Client: My target is a CopG family ribbon-helix-helix protein from Shimia: MPPRRTDKKATRIHVMLDEDELVEVDEYFHDARLKNRSEAIRTLLKYGLEVHRSRRPMGKEKPEPM

My starting antibody Fv, numbered sequentially along each chain, is: VH: QVQLQQSGPELVKPGASVKISCKASGYNVIGLGFNWVKQRPGQGLEWIGRIFPAIDTINYSEKFKGKATLTADKSSSTAYMHLSSLTSVDSAVYFCARKNLDPDTFRSREYWGQGTSVTVSS VL: DILLTQSPAILSVSPGERVSLSCRASQSVSNYLHWYQQRTNGSPRPLIKYASTLASGIPSRFSGSGSGTDFTLNINSVESEDIADYFCQQTSSLPLTFGAGTKLELK

The two are predicted to dock like this:
Amino acid sequence: MPPRRTDKKATRIHVMLDEDELVEVDEYFHDARLKNRSEAIRTLLKYGLEVHRSRRPMGKEKPEPM
Amino acid sequence: QVQLQQSGPELVKPGASVKISCKASGYNVIGLGFNWVKQRPGQGLEWIGRIFPAIDTINYSEKFKGKATLTADKSSSTAYMHLSSLTSVDSAVYFCARKNLDPDTFRSREYWGQGTSVTVSS
Amino acid sequence: DILLTQSPAILSVSPGERVSLSCRASQSVSNYLHWYQQRTNGSPRPLIKYASTLASGIPSRFSGSGSGTDFTLNINSVESEDIADYFCQQTSSLPLTFGAGTKLELK
Repeated sequence: MPPRRTDKKATRIHVMLDEDELVEVDEYFHDARLKNRSEAIRTLLKYGLEVHRSRRPMGKEKPEPM
Repeated sequence: QVQLQQSGPELVKPGASVKISCKASGYNVIGLGFNWVKQRPGQGLEWIGRIFPAIDTINYSEKFKGKATLTADKSSSTAYMHLSSLTSVDSAVYFCARKNLDPDTFRSREYWGQGTSVTVSS
Repeated sequence: DILLTQSPAILSVSPGERVSLSCRASQSVSNYLHWYQQRTNGSPRPLIKYASTLASGIPSRFSGSGSGTDFTLNINSVESEDIADYFCQQTSSLPLTFGAGTKLELK
């Protein structure tokens, strides 16, 4: 078989989501027409971290990526 | 509190183009994507297309391919719709809408802009 | 394209009445059916998402039901501020489509 291009290692983790959390994940998954639920979760984690890193006090208006 | 602010009314001649902006305001939220909708006077709503800047995805209604071009500026949380080769059937109010996700509550909410009137006059 | 047929086109009511607005899809949309309110000169306002989930900030007199092809928006006691146009929208398939609307007016 031809050699595969090496990708990053993946680790499976298990998390419990309540009903409302799962609804929000699945709404985004469907709305964005992503391949699968895992892609939706990883995308939302990425953006949540971006928001966290750029967090600022309420009441100020600045342009920022969303 | 205005969550989406659209650019002002446009009065243009046939054959012209316009670019409508839709600026999201608000901090500490995830912007999930923008939808654009057309409404002619006394008529219902037509979906034009949508842009998901975070995943670089754009979908158009087939009716609006070649008429509308959607772009976004990630750094300013602003979406744009360019309408080309305008004729009288393009006279309408154009709305943008965006879904936000609050990462602290993990709840989404959909916001609509105030609408932008485009009038194509001969 | 999925056609959404709303009925009635116009509904005249008195305050306090219970009303039901219908939306029928030309093919199954599962639960990907949403309801919007639009007052004169206003923007669409989300009311019900995913057939039955109340949108944020919407009073509990609004409710939605149905799945597949037949959907209903209920207002259990109409108030004067509910005078508006009501649209259903499907997000099951591209292109996204809206019904033609029901106009709710006072007698």

Consultant: Every structure and binding effect here is computed by prediction, not measured in a laboratory.

Client: True or false: heavy R107K would outperform the starting design.

Consultant: False, they are predicted to tie. In CDR-H3, arginine packs against target D20 and forms a salt bridge with it. Lysine keeps the bridge without the packing, so either positive side chain seems adequate. The starting design stays.

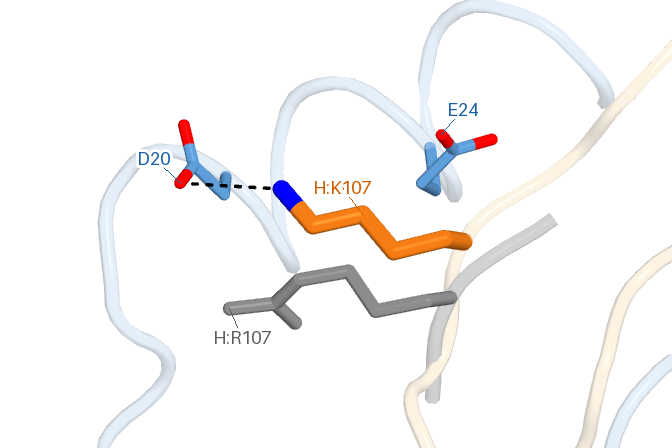
Heavy R107K near target D20 and E24, with the old side chain gray, the new one orange and target residues blue. In every panel, a dashed line is a polar contact in that particular model; a bond that most other predictions lack is treated as absent in the text.

Client: Does light T91Y weaken or strengthen the association?

Consultant: Neither, in the prediction. This CDR-L3 position trades a backbone hydrogen bond to target R33 for packing and a hydrogen bond with target E27. Contacts also appear elsewhere, including heavy F106 against target L44, but bring no net advantage.

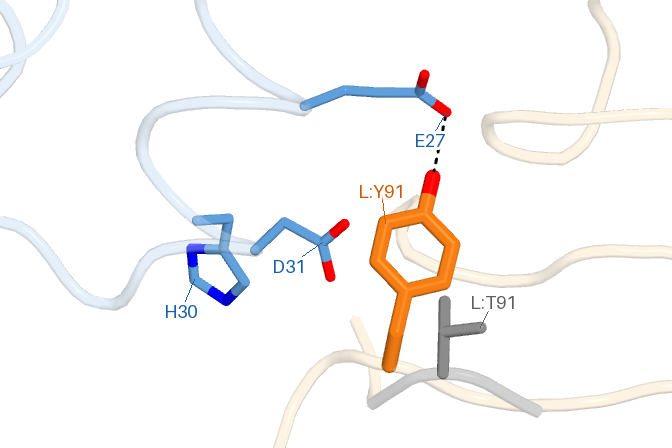
Light T91Y with target E27, H30 and D31.

Client: Is binding preserved, improved or reduced by heavy P53T with heavy F106L?

Consultant: Reduced, in the prediction, and the complex has no reliable placement. P53 in CDR-H2 has no stable target contact, whereas F106 in CDR-H3 rests against target E21, E24 and V25. Losing that broad ring may hurt, but replacing proline could also alter its loop.

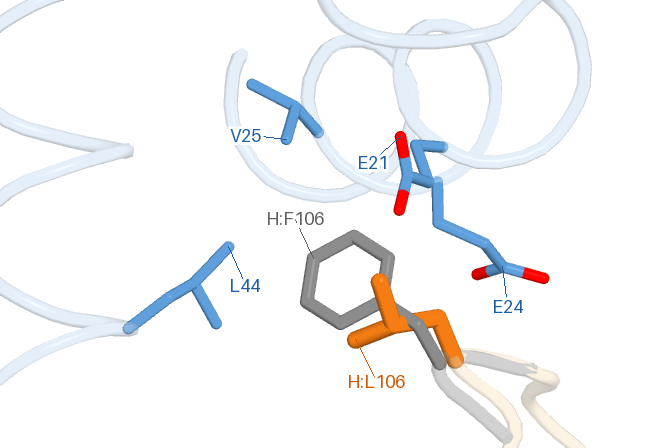
Heavy F106L with target E21, E24, V25 and L44.

Client: Does light K49Y reduce binding?

Consultant: Yes, it is predicted to. This framework lysine forms a salt bridge with target E27, which neutral tyrosine cannot do. The variant's binding arrangement is uncertain, so lost charge pairing is only a plausible explanation.

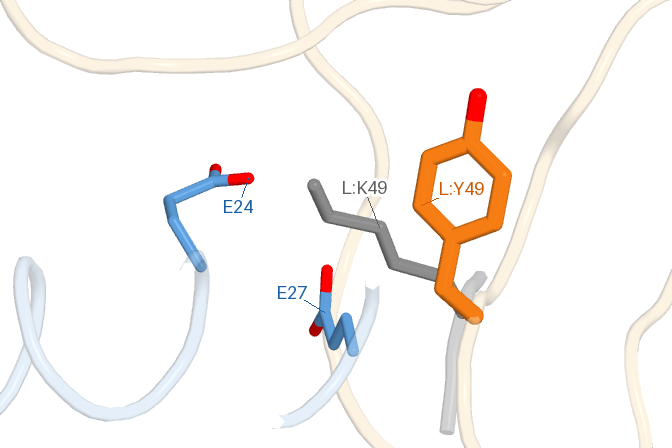
Light K49Y beside target E24 and E27.

Client: Which way does affinity move with heavy N28M plus light Y32L?

Consultant: Predicted affinity moves downward. Heavy N28 in CDR-H1 lies against target R55 and hydrogen-bonds to the backbone of target R56, while light Y32 in CDR-L1 contacts target H30. The changes remove a polar amide and an aromatic ring, but with no dependable docking, I cannot apportion the loss.

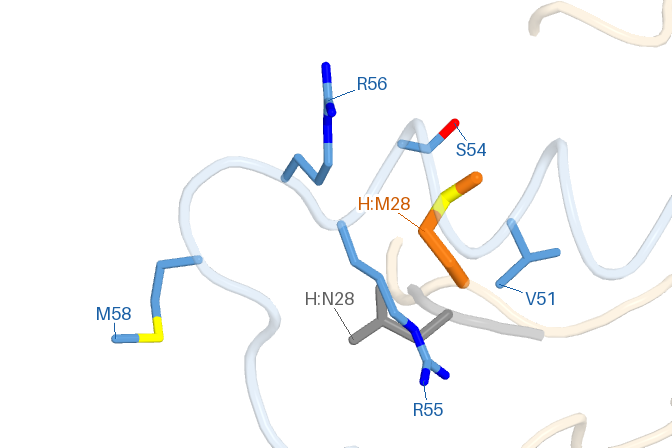
Heavy N28M amid target V51, S54, R55, R56 and M58.

Client: Would ordering heavy A54G with heavy P103V give me a better binder?

Consultant: Yes, a better predicted binder. In CDR-H3, proline only grazes target V51, while valine packs against it, a good hydrophobic match. In CDR-H2, glycine gives up alanine's packing and backbone hydrogen bond with target Y47.

Elsewhere, heavy K74 meets target Y47, heavy L101 meets target E24, and heavy N28 hydrogen-bonds to target R55, though light T91 loses its bond to target R33. Neither change earns the credit alone, and both carry forward in the best design so far.

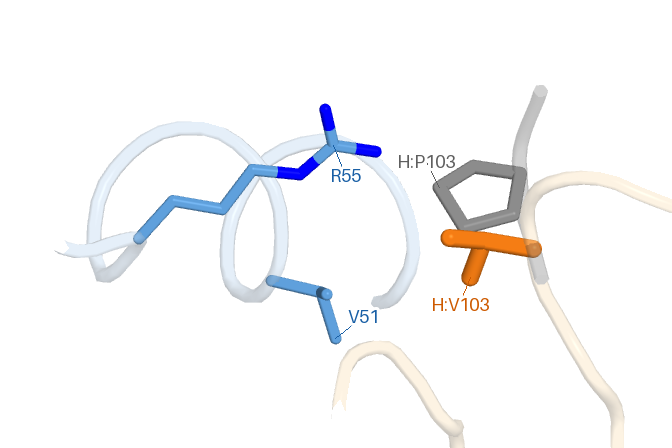
Heavy P103V with target V51 and R55.

Client: True or false: heavy R107K with light V29I would outperform the best design so far.

Consultant: False, the prediction is a tie. This time lysine loses the salt bridge and merely brushes target D20 and E24, suggesting that the bridge is dispensable. Light position 29 in CDR-L1 has no consistent target contact with either residue. Neither change is kept.

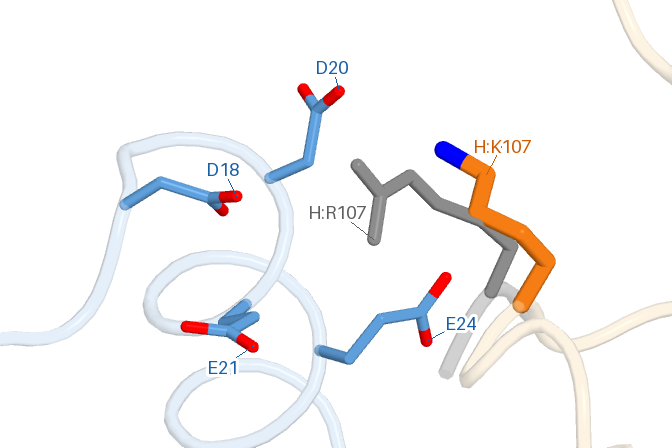
Heavy R107K near target D18, D20, E21 and E24.

Client: Does heavy N100F weaken or strengthen the association?

Consultant: It is expected to do neither. Neither asparagine nor phenylalanine steadily engages the target from this CDR-H3 position, so the added ring finds no partner there. Heavy K74 leaves target Y47 without apparent cost.

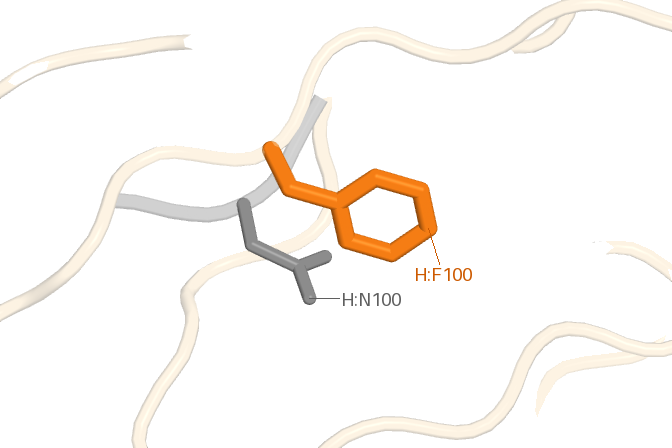
Heavy N100F, with no target residue close enough to draw.

Client: Is binding preserved, improved or reduced after heavy F52S?

Consultant: Preserved, as modelled. The CDR-H2 ring covers target D31 and A32, and little serine loses both contacts. However, light T91 and L94 engage target R33, and heavy R50 no longer sits near that like charge. These adjustments may compensate. F52 stays.

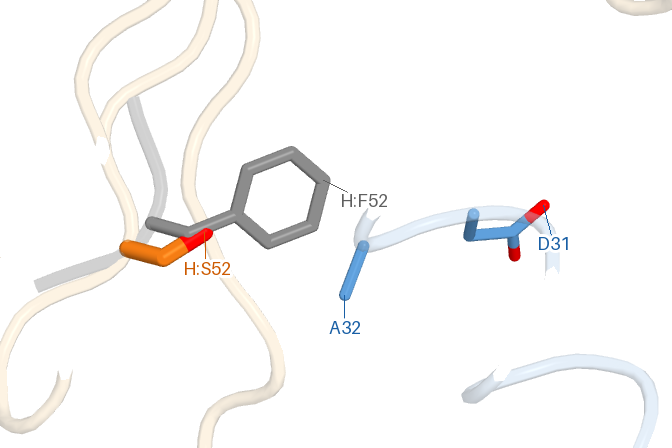
Heavy F52S beside target D31 and A32.

Client: Does heavy G54L reduce binding?

Consultant: No, predicted binding holds. Leucine restores packing on target Y47, which glycine hardly reaches. Heavy I30, I55 and L101 also gain contacts with target G48, L34 and L44, respectively. The site evidently has room for bulk without rewarding it, so glycine remains.

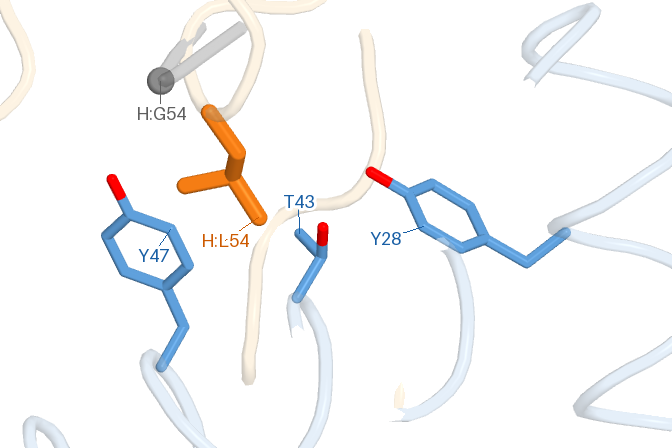
Heavy G54L with target Y28, T43 and Y47.

Client: Which direction does affinity take with heavy N28S?

Consultant: It stays put in the prediction. Serine retains asparagine's hydrogen bond to target R55 while giving up the packing. A small polar group seems sufficient here, though it offers no reason to switch.

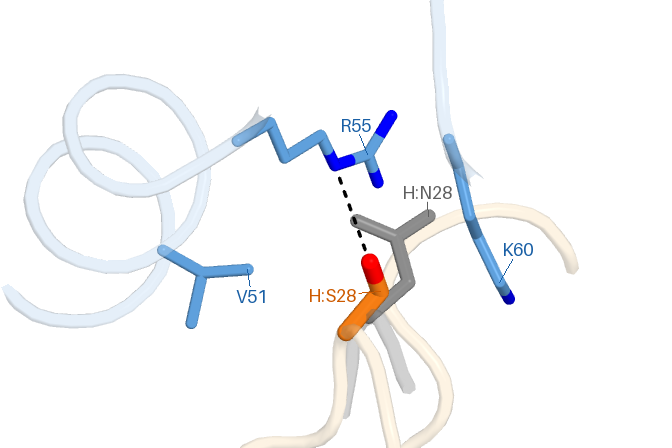
Heavy N28S near target V51, R55 and K60.

Client: Would ordering heavy L32I with light S92D get me a better binder?

Consultant: No, a worse one is expected. In CDR-H1, isoleucine contacts target Y28 as leucine does. In CDR-L3, aspartate keeps serine's backbone hydrogen bond to target R33. The contacts don't explain the loss, and either the altered branching or the added charge could be responsible.

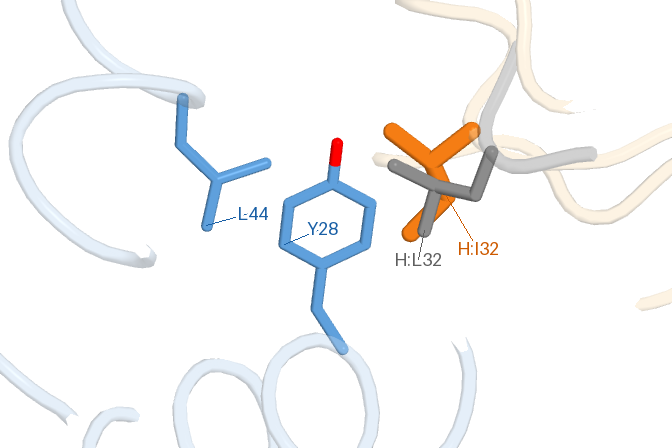
Heavy L32I with target Y28 and L44.

Client: True or false: heavy L101Q would outperform the best design so far.

Consultant: False, it is predicted to underperform by a wide margin. This CDR-H3 leucine packs against target E24, whereas glutamine only skims E24 and L44. Heavy K74 also leaves target Y47, though heavy Y27 gains contact with target R55. Despite glutamate's charge, the site appears to favor a nonpolar side chain, perhaps because it can lie along the carbon stem of E24.

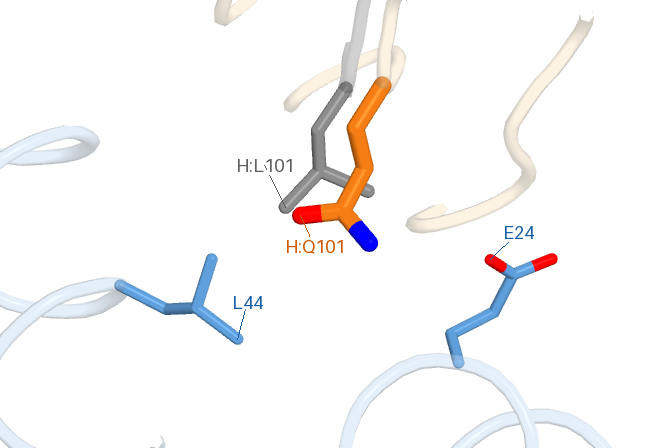
Heavy L101Q with target E24 and L44.

Client: Does heavy F106S weaken or strengthen the association?

Consultant: It weakens the modelled association. Phenylalanine spans target E21, E24 and V25, but serine scarcely reaches E24. Light T91 regains its bond to target R33, while heavy K74 loses target Y47. Made alone, this change suggests that the ring's broad coverage of the helix matters, consistent with the earlier pair containing F106L.

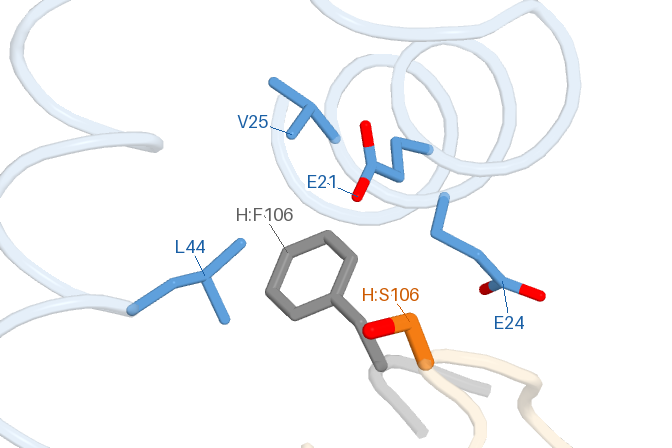
Heavy F106S with target E21, E24, V25 and L44.

Client: Is binding preserved, improved or reduced with heavy I30L and heavy L32K?

Consultant: Greatly reduced, by prediction, with no trustworthy arrangement of the complex. These CDR-H1 residues normally rest on tyrosines, I30 on target Y47 and L32 on target Y28. Burying lysine's charge could be costly, but the reshaped side chain at position 30 may contribute too.

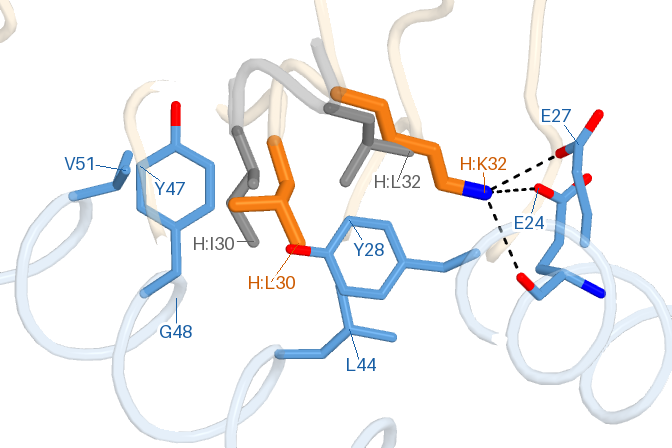
Heavy I30L and L32K amid target E24, E27, Y28, L44, Y47, G48 and V51.

Client: Does heavy V103P with light S92D reduce binding?

Consultant: Yes, the predicted drop is large. Restoring proline removes the packing on target V51, and the binder shifts. Aspartate keeps the backbone bond to target R33 and adds one to target H30. Heavy R50 takes over from heavy K99 in pairing with target D31, while heavy N28 loses its bond to target R55 and heavy K74 leaves target Y47.

This fits a useful role for valine, but S92D also appears in another unfavorable pair, so the causes remain entangled.

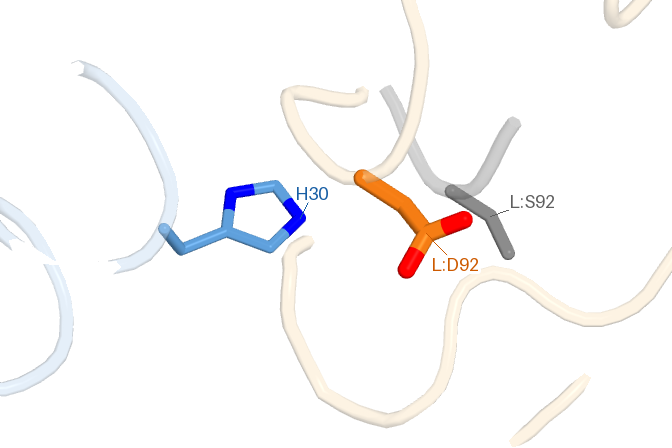
Light S92D beside target H30.

Client: Which way does affinity go with heavy R50H?

Consultant: Upward, in the prediction. This CDR-H2 arginine hydrogen-bonds to the backbone of target D31 but sits near positively charged target R33. Shorter, mostly neutral histidine makes only glancing contact with D31 and probably relieves the repulsion.

The neighboring loop also engages further: heavy F52 packs on target Y28, heavy I55 meets target L34, and heavy T57 hydrogen-bonds to the backbone of target A32. The change is kept.

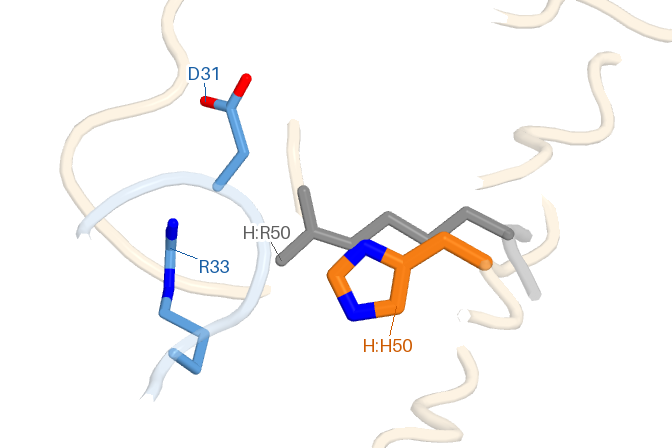
Heavy R50H with target D31 and R33.

Client: Which design comes out best overall?

Consultant: The one with heavy R50H, A54G and P103V, predicted to bind far better than the start, with moderate confidence in its interface: VH: QVQLQQSGPELVKPGASVKISCKASGYNVIGLGFNWVKQRPGQGLEWIGHIFPGIDTINYSEKFKGKATLTADKSSSTAYMHLSSLTSVDSAVYFCARKNLDVDTFRSREYWGQGTSVTVSS VL: DILLTQSPAILSVSPGERVSLSCRASQSVSNYLHWYQQRTNGSPRPLIKYASTLASGIPSRFSGSGSGTDFTLNINSVESEDIADYFCQQTSSLPLTFGAGTKLELK

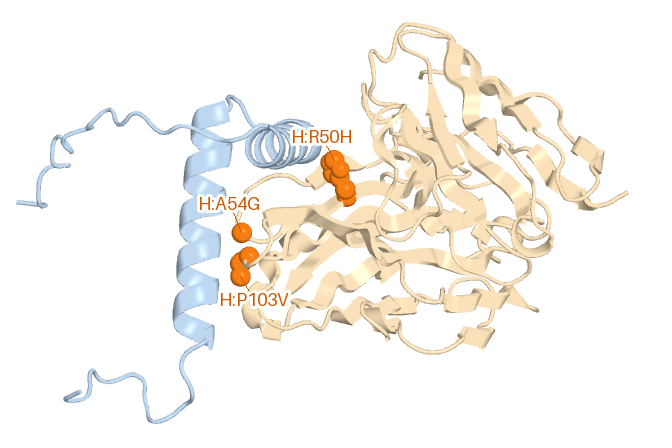
The final complex, with the target pale blue, the binder pale orange and side chains that differ from the start as orange spheres.

Client: What does this target want from a binder?

Consultant: The predictions favor nonpolar packing along its helices. Single changes best support leucine at heavy 101 against target E24 and phenylalanine at heavy 106 across target E21, E24 and V25. Paired changes suggest keeping hydrophobic heavy I30, L32 and V103 against target Y47, Y28 and V51, respectively.

Polar partners surround that packing: heavy K99 pairs with target E27 and D31, heavy D104 pairs with target R55, and either asparagine or serine at heavy 28 hydrogen-bonds to R55. Histidine is favored over arginine at heavy 50, near target R33. Heavy 52, 54, 100 and 107 and light 91 tolerate the alternatives tried.

The predictions argue against the polar replacements at heavy 101 and 106, and against tyrosine at light 49, although K49's salt bridge is absent from the final model. Less certainly, they discourage lysine at heavy 32 and aspartate at light 92. Extra contacts alone do not reliably improve predicted binding.